Scientist: The starting design is an antibody Fv against ferrous iron transport protein A from a Planctomycetaceae bacterium.

Target: MFPLESLRSGETGRVVDVDGQLDLVQRLQELGLRLGATVQMLRSGSPLLIAIDGQRLSFRPDQRAMVLVEPAV

Starting design: VH: EVQLLESGGGLVQPGGSLRLSCAASGFNFSSRAMSWVRQAPGKGLEWVSAISDDGGSTYYADSVKGRFTISRDNSKNTLYLQMNSLRAEDTAVYYCVKVTGPNRPGSPSILVSWGRGTTVTVSS VL: QSVLTQPPSVSEAPGQRVTIACSGSSSNIGYNFVSWYQQLPGKAPTLLIYYDSFRASGVSDRFSGSKSGTSASLAISGLQSEDEADYYCAAWDSSTNSTVFGGGTKVTVL

Predicted starting complex, target first:
């Protein structure tokens, strides 16, 4: 497994862990970054752009919370 | 803020027993694997034990197997290490460690957050 | 003896670059990801680098990690007095089903 921000554009990962400060973890999960969710990197960098559950999310990886993924098909 | 506060260290005779505790706060304790790592005086780090989030899986270094028991109480956000049959080589600072990574047996783990440690001295 | 091999010490002048080698085997570094920990004098260790090359939250970009084969390296650029610490590499060892550490490297800023 590896950090979400390490995905290249077009790559897809499956969320296997969300860890950090309680309020940050809750916010990320409310945005759809929950265990088992499939995420596609649309544009890497800071801020990054991802697709999840048919929605596009943009955020800056200021990592007081870690989102870990594994490859998905 | 993640906090890990170890307690229960002290001076004990060889063959004696101690129970270490680690009070955890600032994260979802029941969803995280936990570990104990120790450091003998003037020496490097030595991994001791790990436990899964629900307590269903436990792992031990060969040097402590059969003598130490890791456990947790998720209702109290507390990690424990029961140390029996203590030997002089068990003398160390013991660190409580929060782990991040896949919550399954044998998987690589990241030692994300460390407590300040509690000192165990085994001496006659 | 530690399972992973690190030099016992390295030193350099302020502003310079140091590297710390960490040598292992196929059952640990060659097969599994490396993490690095910083231990300031009298303090507990803190996570510095994980998954070979990713910096933990709040870690300066002066720190970088890399891996090649069964060896890993931590580099510190722009060396500062606050970087004086012990540095440990670690990896899972698939043959022993345990985490193994290097012996630690003391960094001194001249």
């Amino acid at each position: 497994m590896f950090p979400l921000e390490s995905l290249r554009s077009g790559e897809t990962g499956r969320v296997v862990d969300v860890d950090g400060q309680l309020d940050l973890v809750q916010r990320l999960q409310e945005l759809g970054l929950r265990l088992g969710a499939t995420v596609q990197m649309l544009r890497s960098g800071s801020p990054l752009l991802i697709a999840i559950d048919g929605q596009r999310l943009s955020f800056r990886p200021d990592q007081r919370a870690m989102v870990l993924v594994e490859p998905a098909v | 803020e993640v906090q890990l506060l170890e307690s229960g260290g002290g001076l004990v005779q060889p063959g004696g027993s101690l129970r270490l505790s680690c009070a955890a706060s600032g994260f979802n304790f029941s969803s995280r694997a936990m570990s104990w790592v120790r450091q003998a005086p003037g020496k490097g780090l030595e991994w001791v034990s790990a436990i899964s989030d629900d307590g269903g899986s436990t792992y031990y270094a060969d040097s402590v197997k059969g003598r130490f028991t890791i456990s947790r109480d998720n209702s109290k956000n507390t990690l424990y290490l029961q140390m029996n049959s203590l030997r002089a080589e068990d003398t160390a600072v013991y660190y409580c460690v929060k782990v991040t990574g896949p919550n399954r047996p044998g998987s690589p783990s990241i030692l994300v957050s460390w407590g300040r440690g509690t000192t165990v001295t085994v001496s006659s | 003896q530690s399972v992973l091999t690190q030099p016992p010490s390295v030193s350099e002048a302020p502003g310079q670059r140091v590297t710390i080698a960490c040598s292992g085997s196929s059952s640990n570094i060659g097969y599994n990801f490396v993490s690095w920990y910083q231990q300031l004098p009298g303090k507990a260790p803190t996570l510095l680098i994980y998954y070979d090359s990713f910096r933990a939250s709040g870690v300066s970009d002066r720190f970088s990690g890399s891996k090649s084969g069964t060896s890993a390296s931590l580099a510190i650029s722009g060396l500062q007095s606050e970087d004086e610490a012990d540095y440990y590499c670690a990896a899972w060892d698939s043959s022993t089903n345990s985490t193994v550490f290097g012996g630690g490297t003391k960094v001194t800023v001249l």

How does it sit?

Colleague: All structures and binding outcomes here are computational estimates, not measurements. Binder residues carry HC or LC for heavy or light chain, numbered sequentially along each. HC R32 forms salt bridges with target D17 and D19, while HC K98 and HC T100 also engage D19. Aromatic LC Y50, Y51 and F54 gather around target P3.

Scientist: Does LC Y51R, in CDR-L2, reduce affinity?

Colleague: Yes, predicted affinity decreases. The tyrosine rests against target F2 and P3, a nonpolar patch that may suit arginine poorly, though the mutant cannot be placed reliably.

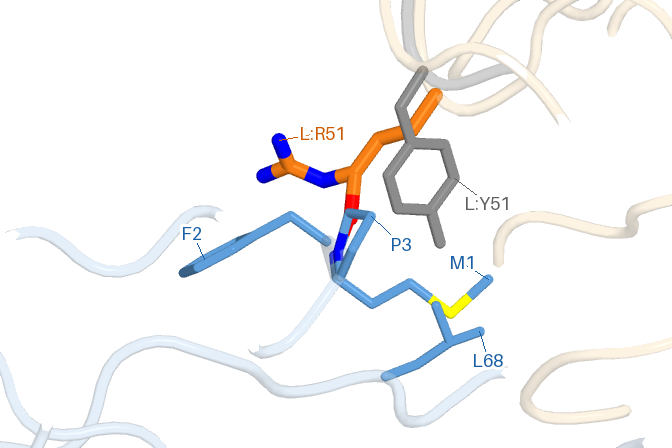
LC Y51R is shown with the old side chain gray, the new one orange, and target M1, F2, P3 and L68 blue. Throughout, dashed lines are the polar contacts of just the one model drawn; the discussion ignores those that don't recur across predictions.

Scientist: Is HC R32Y, in CDR-H1, likely to harm binding?

Colleague: Yes, it is predicted to be very harmful. Arginine pairs with both target aspartates and hydrogen-bonds to the target V18 backbone. The new pose is uncertain, but uncharged tyrosine cannot form those salt bridges.

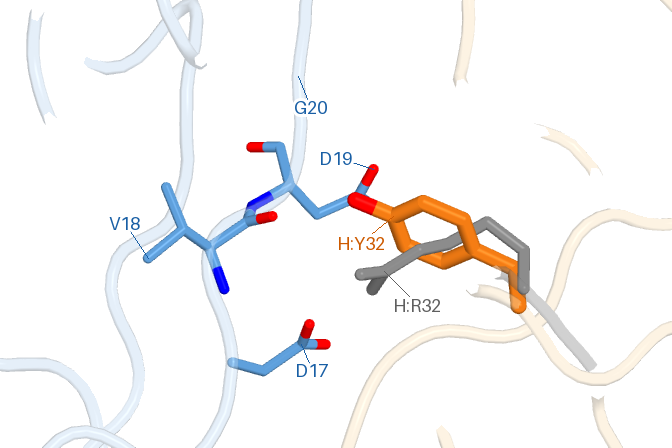
HC R32Y is overlaid on the earlier pose beside target D17 through G20.

Scientist: Is HC P102V, in CDR-H3, favourable or unfavourable?

Colleague: Favourable, by prediction, so it is carried forward. Proline touches target M1, whereas valine has no lasting contact. HC P108 now meets target P3, so the benefit may come from the loop settling differently.

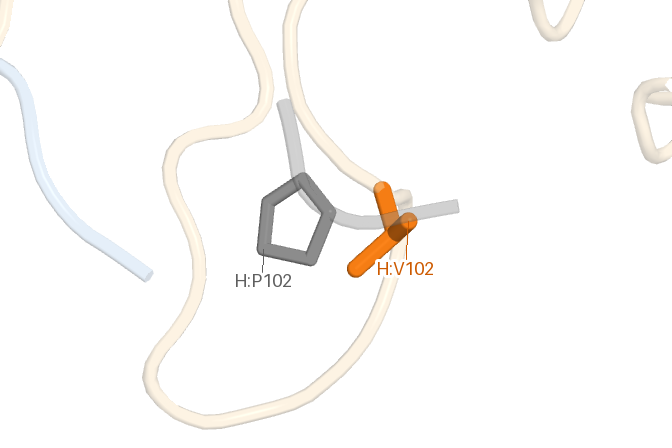
HC P102V is shown in the new pose, with no target residue close enough to draw.

Scientist: Does LC S57W, in CDR-L2, improve binding, or is it a liability?

Colleague: It's a predicted liability against the best design so far. Serine touches target D62, and its backbone hydrogen-bonds to target Q63. Tryptophan lies against target Q63 and R64 without that bond, perhaps because its bulk displaces the loop.

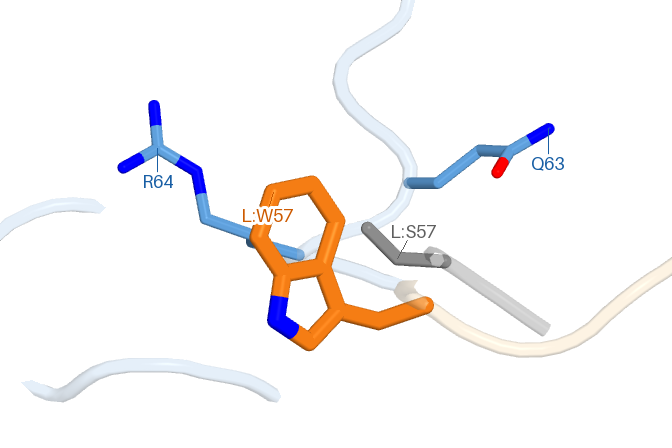
LC S57W is shown in the new pose with target Q63 and R64.

Scientist: Is binding diminished in the CDR-H1 mutant HC N28R?

Colleague: Yes, modelled binding is diminished. Either residue only grazes target L22, so local contacts explain little. Among changes elsewhere, HC G26 loses its backbone hydrogen bond with L22.

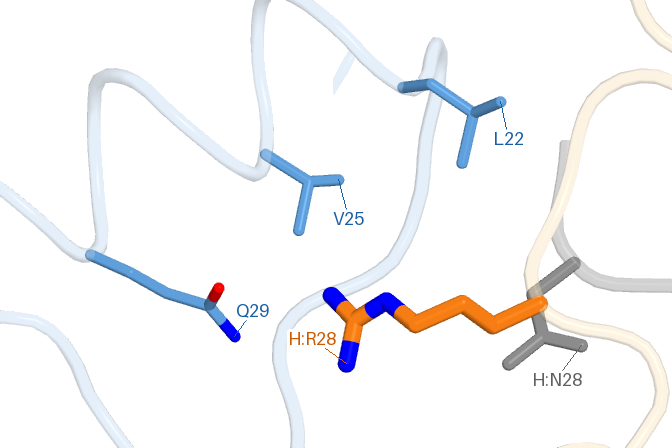
HC N28R appears with target L22, V25 and Q29.

Scientist: Does nearby HC G26R reduce affinity?

Colleague: Yes, computed affinity falls. Glycine's backbone bond with target L22 gives way to a glancing contact, and the binder shifts. Glycine may allow a backbone shape that larger residues resist.

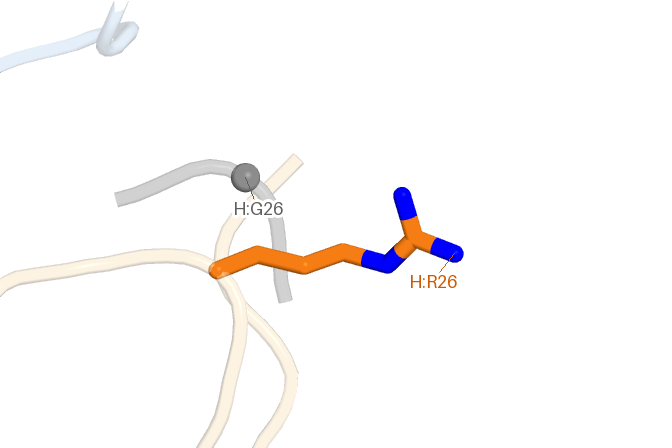
HC G26R is shown, with no target residue close enough to draw.

Scientist: Is HC R32Y with LC A56H likely to be harmful?

Colleague: Yes, severe harm is predicted, with no dependable pose. LC A56, in CDR-L2, normally touches target Q63. Since HC R32Y is damaging alone, the histidine's effect is unclear.

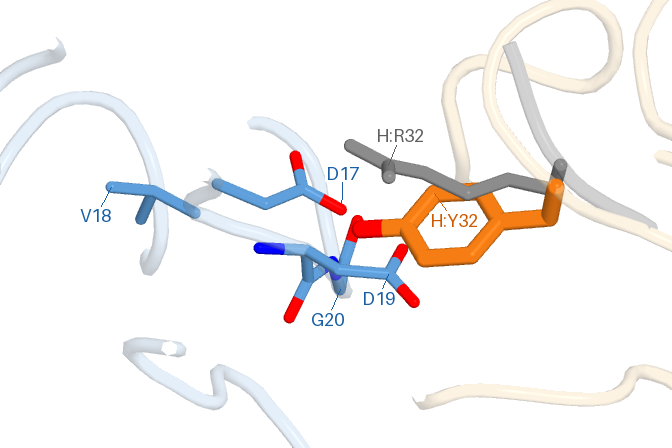
HC R32Y is laid onto the earlier pose near target D17 through G20.

Scientist: Is HC T100H, in CDR-H3, favourable or unfavourable?

Colleague: Favourable in the predictions, and it joins HC P102V. Histidine keeps threonine's hydrogen bond to target D19 and contact with target M66, and also presses against target D19 and L68. Its polar ring seems suited to this boundary between acidic and hydrophobic surfaces.

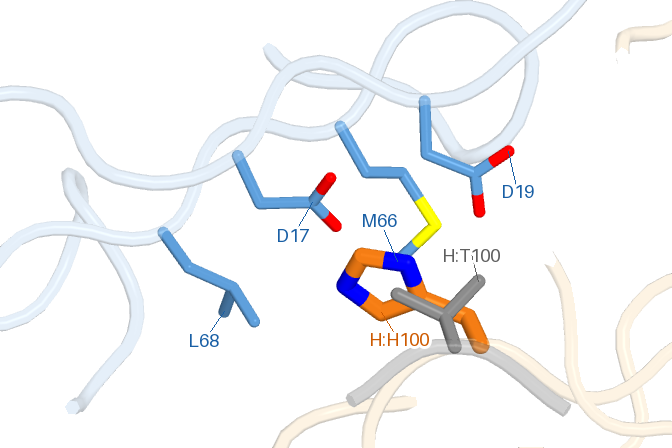
HC T100H appears with target D17, D19, M66 and L68.

Scientist: Does HC G26I with LC Y50K improve binding, or is it a liability?

Colleague: It's a major predicted liability, and the pose is unresolved. HC G26 normally bonds with target L22, while framework LC Y50 hydrogen-bonds to the backbone of target D62 and Q63 and touches target M66. Either replacement could be responsible.

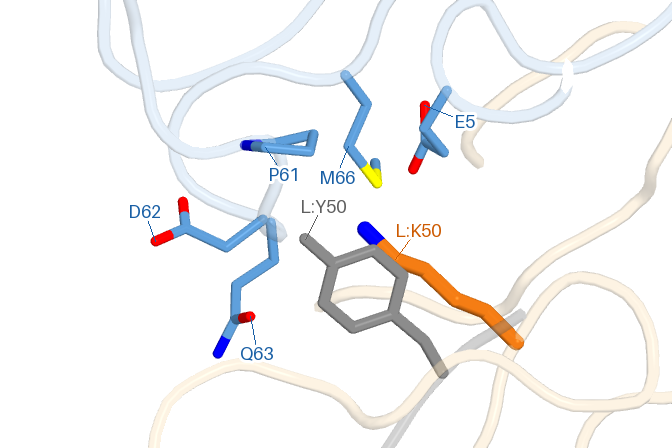
LC Y50K appears with target E5, P61, D62, Q63 and M66.

Scientist: Is binding diminished with HC R32N?

Colleague: Yes, predicted binding is greatly diminished. Asparagine hydrogen-bonds to target D19 but loses the salt bridges and the bond to target V18. Polarity apparently cannot replace charge and reach.

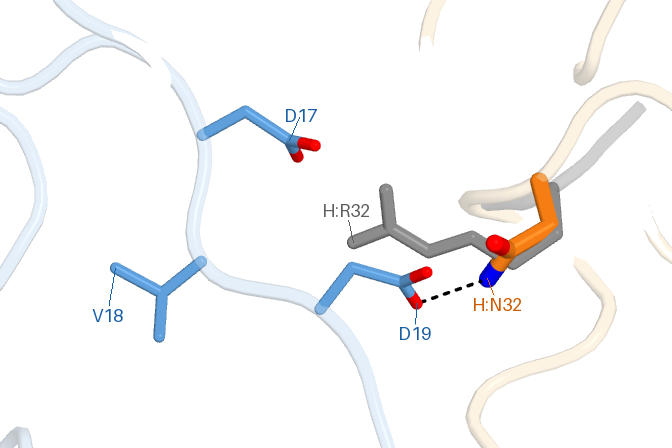
HC R32N appears with target D17, V18 and D19.

Scientist: Does HC R32K with LC F33I reduce affinity?

Colleague: Yes, expected affinity decreases. Lysine keeps the salt bridges but loses the bond to target V18 and the close fit against target D19. In CDR-L1, isoleucine touches target P3, as phenylalanine does. The two mutations' effects cannot be separated.

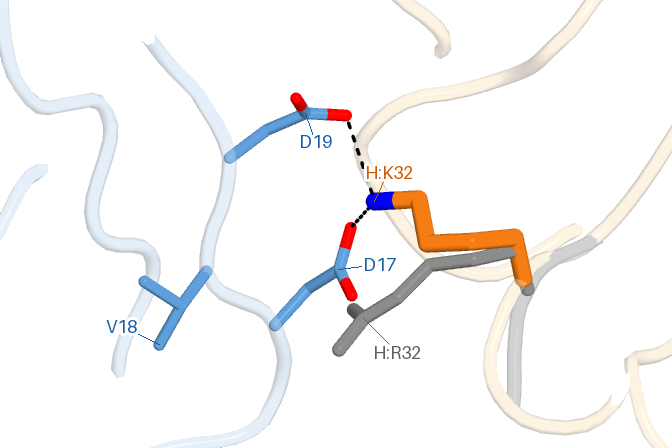
HC R32K is shown in the new pose with target D17, V18 and D19.

Scientist: Is LC F33L alone likely to be harmful?

Colleague: Yes, harm is predicted. Both side chains reach target P3, so the contacts don't explain it. An aromatic face may simply fit proline better.

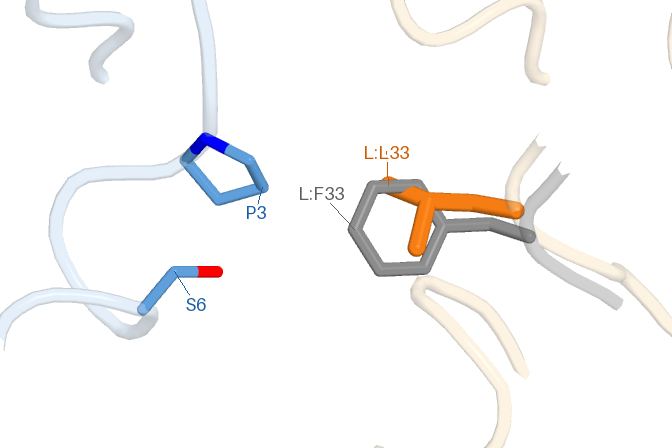
LC F33L appears with target P3 and S6.

Scientist: Is HC R32Y with LC F54P favourable or unfavourable?

Colleague: Strongly unfavourable, by prediction, with no trustworthy placement. Proline removes a CDR-L2 ring lying against target E5 and P61, but losing the arginine could suffice to explain the result.

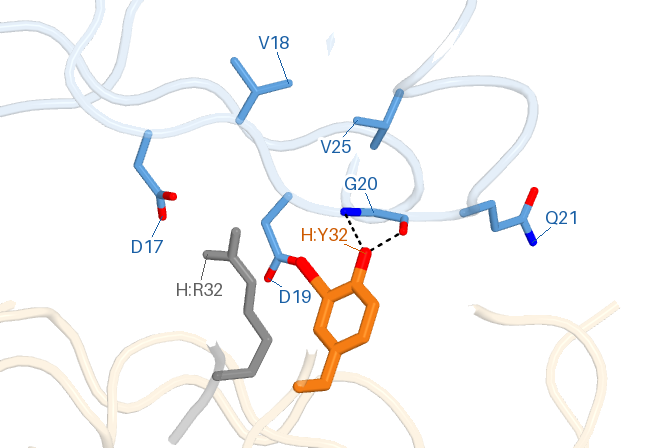
HC R32Y appears with target D17 through Q21 and V25.

Scientist: Does LC Y50L improve binding, or is it a liability?

Colleague: It's a computed liability. Leucine touches target D62 and M66 but lacks a hydroxyl to bond with the backbone of target D62 and Q63. Hydrophobic contact alone seems insufficient here.

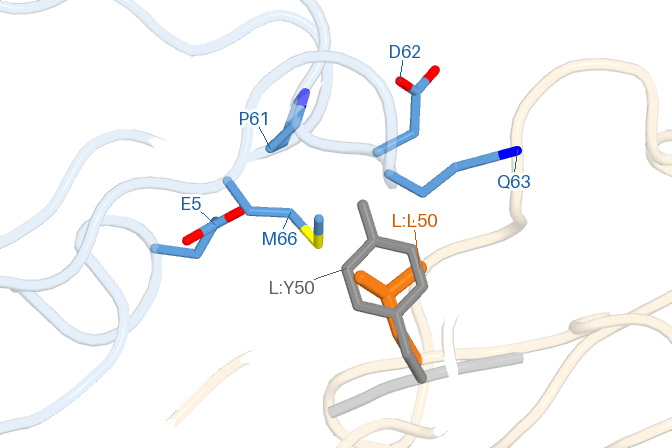
LC Y50L appears with target E5, P61, D62, Q63 and M66.

Scientist: Is binding diminished with LC Y51W?

Colleague: Yes, modelled binding drops sharply. Tryptophan keeps tyrosine's contacts with target P3, E5 and M66 and adds L68. However, HC G26 loses its bond with target L22, and LC F54 leaves target P61. The larger ring may disturb the wider fit.

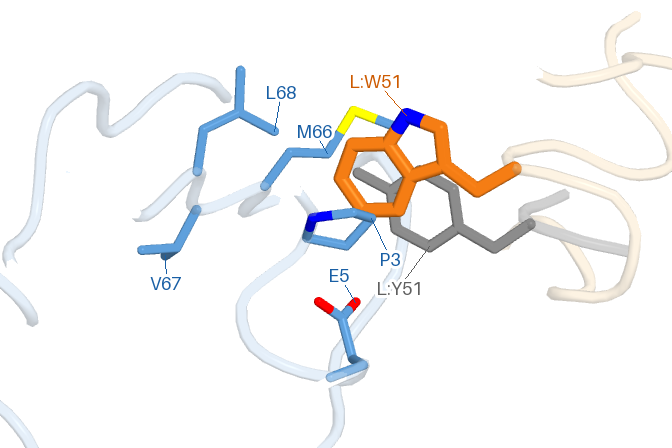
LC Y51W appears with target P3, E5, M66, V67 and L68.

Scientist: Does HC S109I with LC F54Y reduce affinity?

Colleague: No, predicted affinity increases, and both are kept. Neither residue at HC 109, in CDR-H3, holds a stable target contact. LC Y54 keeps target E5 but loses P61. Meanwhile, HC V102 and HC R104 reach target M1, and the valine also meets target D17. CDR-H3 may be resettling, though neither mutation can be credited alone.

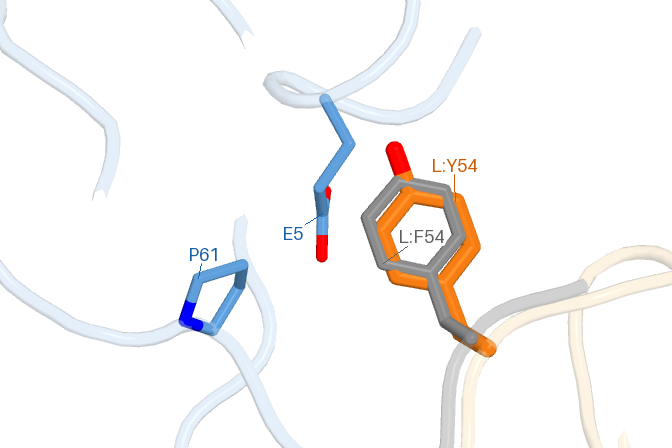
LC F54Y appears with target E5 and P61.

Scientist: Is HC H100E with HC P108S likely to be harmful?

Colleague: Yes, great harm is predicted, and the pose is uncertain. Glutamate would put negative charge beside target D19, histidine's hydrogen-bond partner. Serine removes a CDR-H3 proline resting on target P3 and L68. Both could contribute.

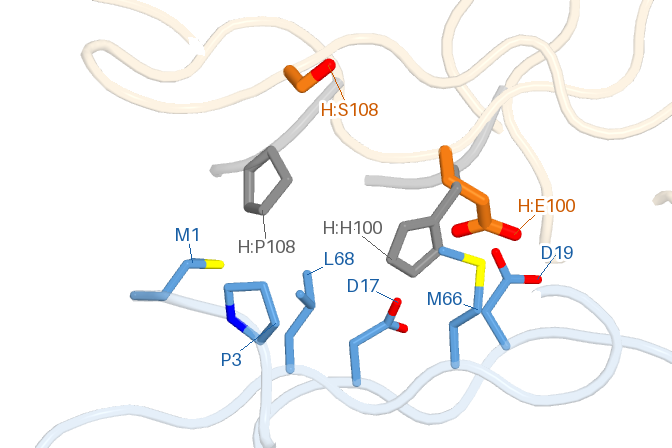
HC H100E and HC P108S are overlaid on the earlier pose with target M1, P3, D17, D19, M66 and L68.

Scientist: Which design is best overall?

Colleague: The one carrying HC T100H, HC P102V, HC S109I and LC F54Y. It is predicted to bind far better than the start, with a confidently modelled interface.

Final design: VH: EVQLLESGGGLVQPGGSLRLSCAASGFNFSSRAMSWVRQAPGKGLEWVSAISDDGGSTYYADSVKGRFTISRDNSKNTLYLQMNSLRAEDTAVYYCVKVHGVNRPGSPIILVSWGRGTTVTVSS VL: QSVLTQPPSVSEAPGQRVTIACSGSSSNIGYNFVSWYQQLPGKAPTLLIYYDSYRASGVSDRFSGSKSGTSASLAISGLQSEDEADYYCAAWDSSTNSTVFGGGTKVTVL

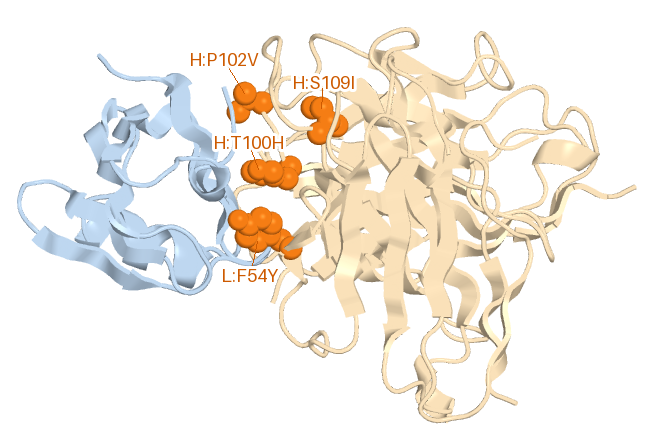
The final complex shows the target pale blue, the binder pale orange, and side chains that differ from the start as orange spheres.

Scientist: What does this target want from a binder?

Colleague: The predictions favour positive charge at target D17 and D19, with HC R32 reaching both and HC K98 supporting at D19. Histidine at HC 100 links that acidic patch to target M66 and L68. Around target P3 and M66, they favour the rings of LC F33, LC Y50 and LC Y51, with LC Y50 also bonding to the target backbone and HC P108 alongside. Small residues suit HC 26 and LC 57, where the backbone makes hydrogen bonds.

They argue against replacing HC R32, trading those aromatics for leucine, putting tryptophan at LC 51 or LC 57, or adding arginine at HC 26, HC 28 or LC 51. Negative charge near target D19 is probably best avoided too. Extra local contact is no guarantee of better predicted binding when the fit suffers elsewhere.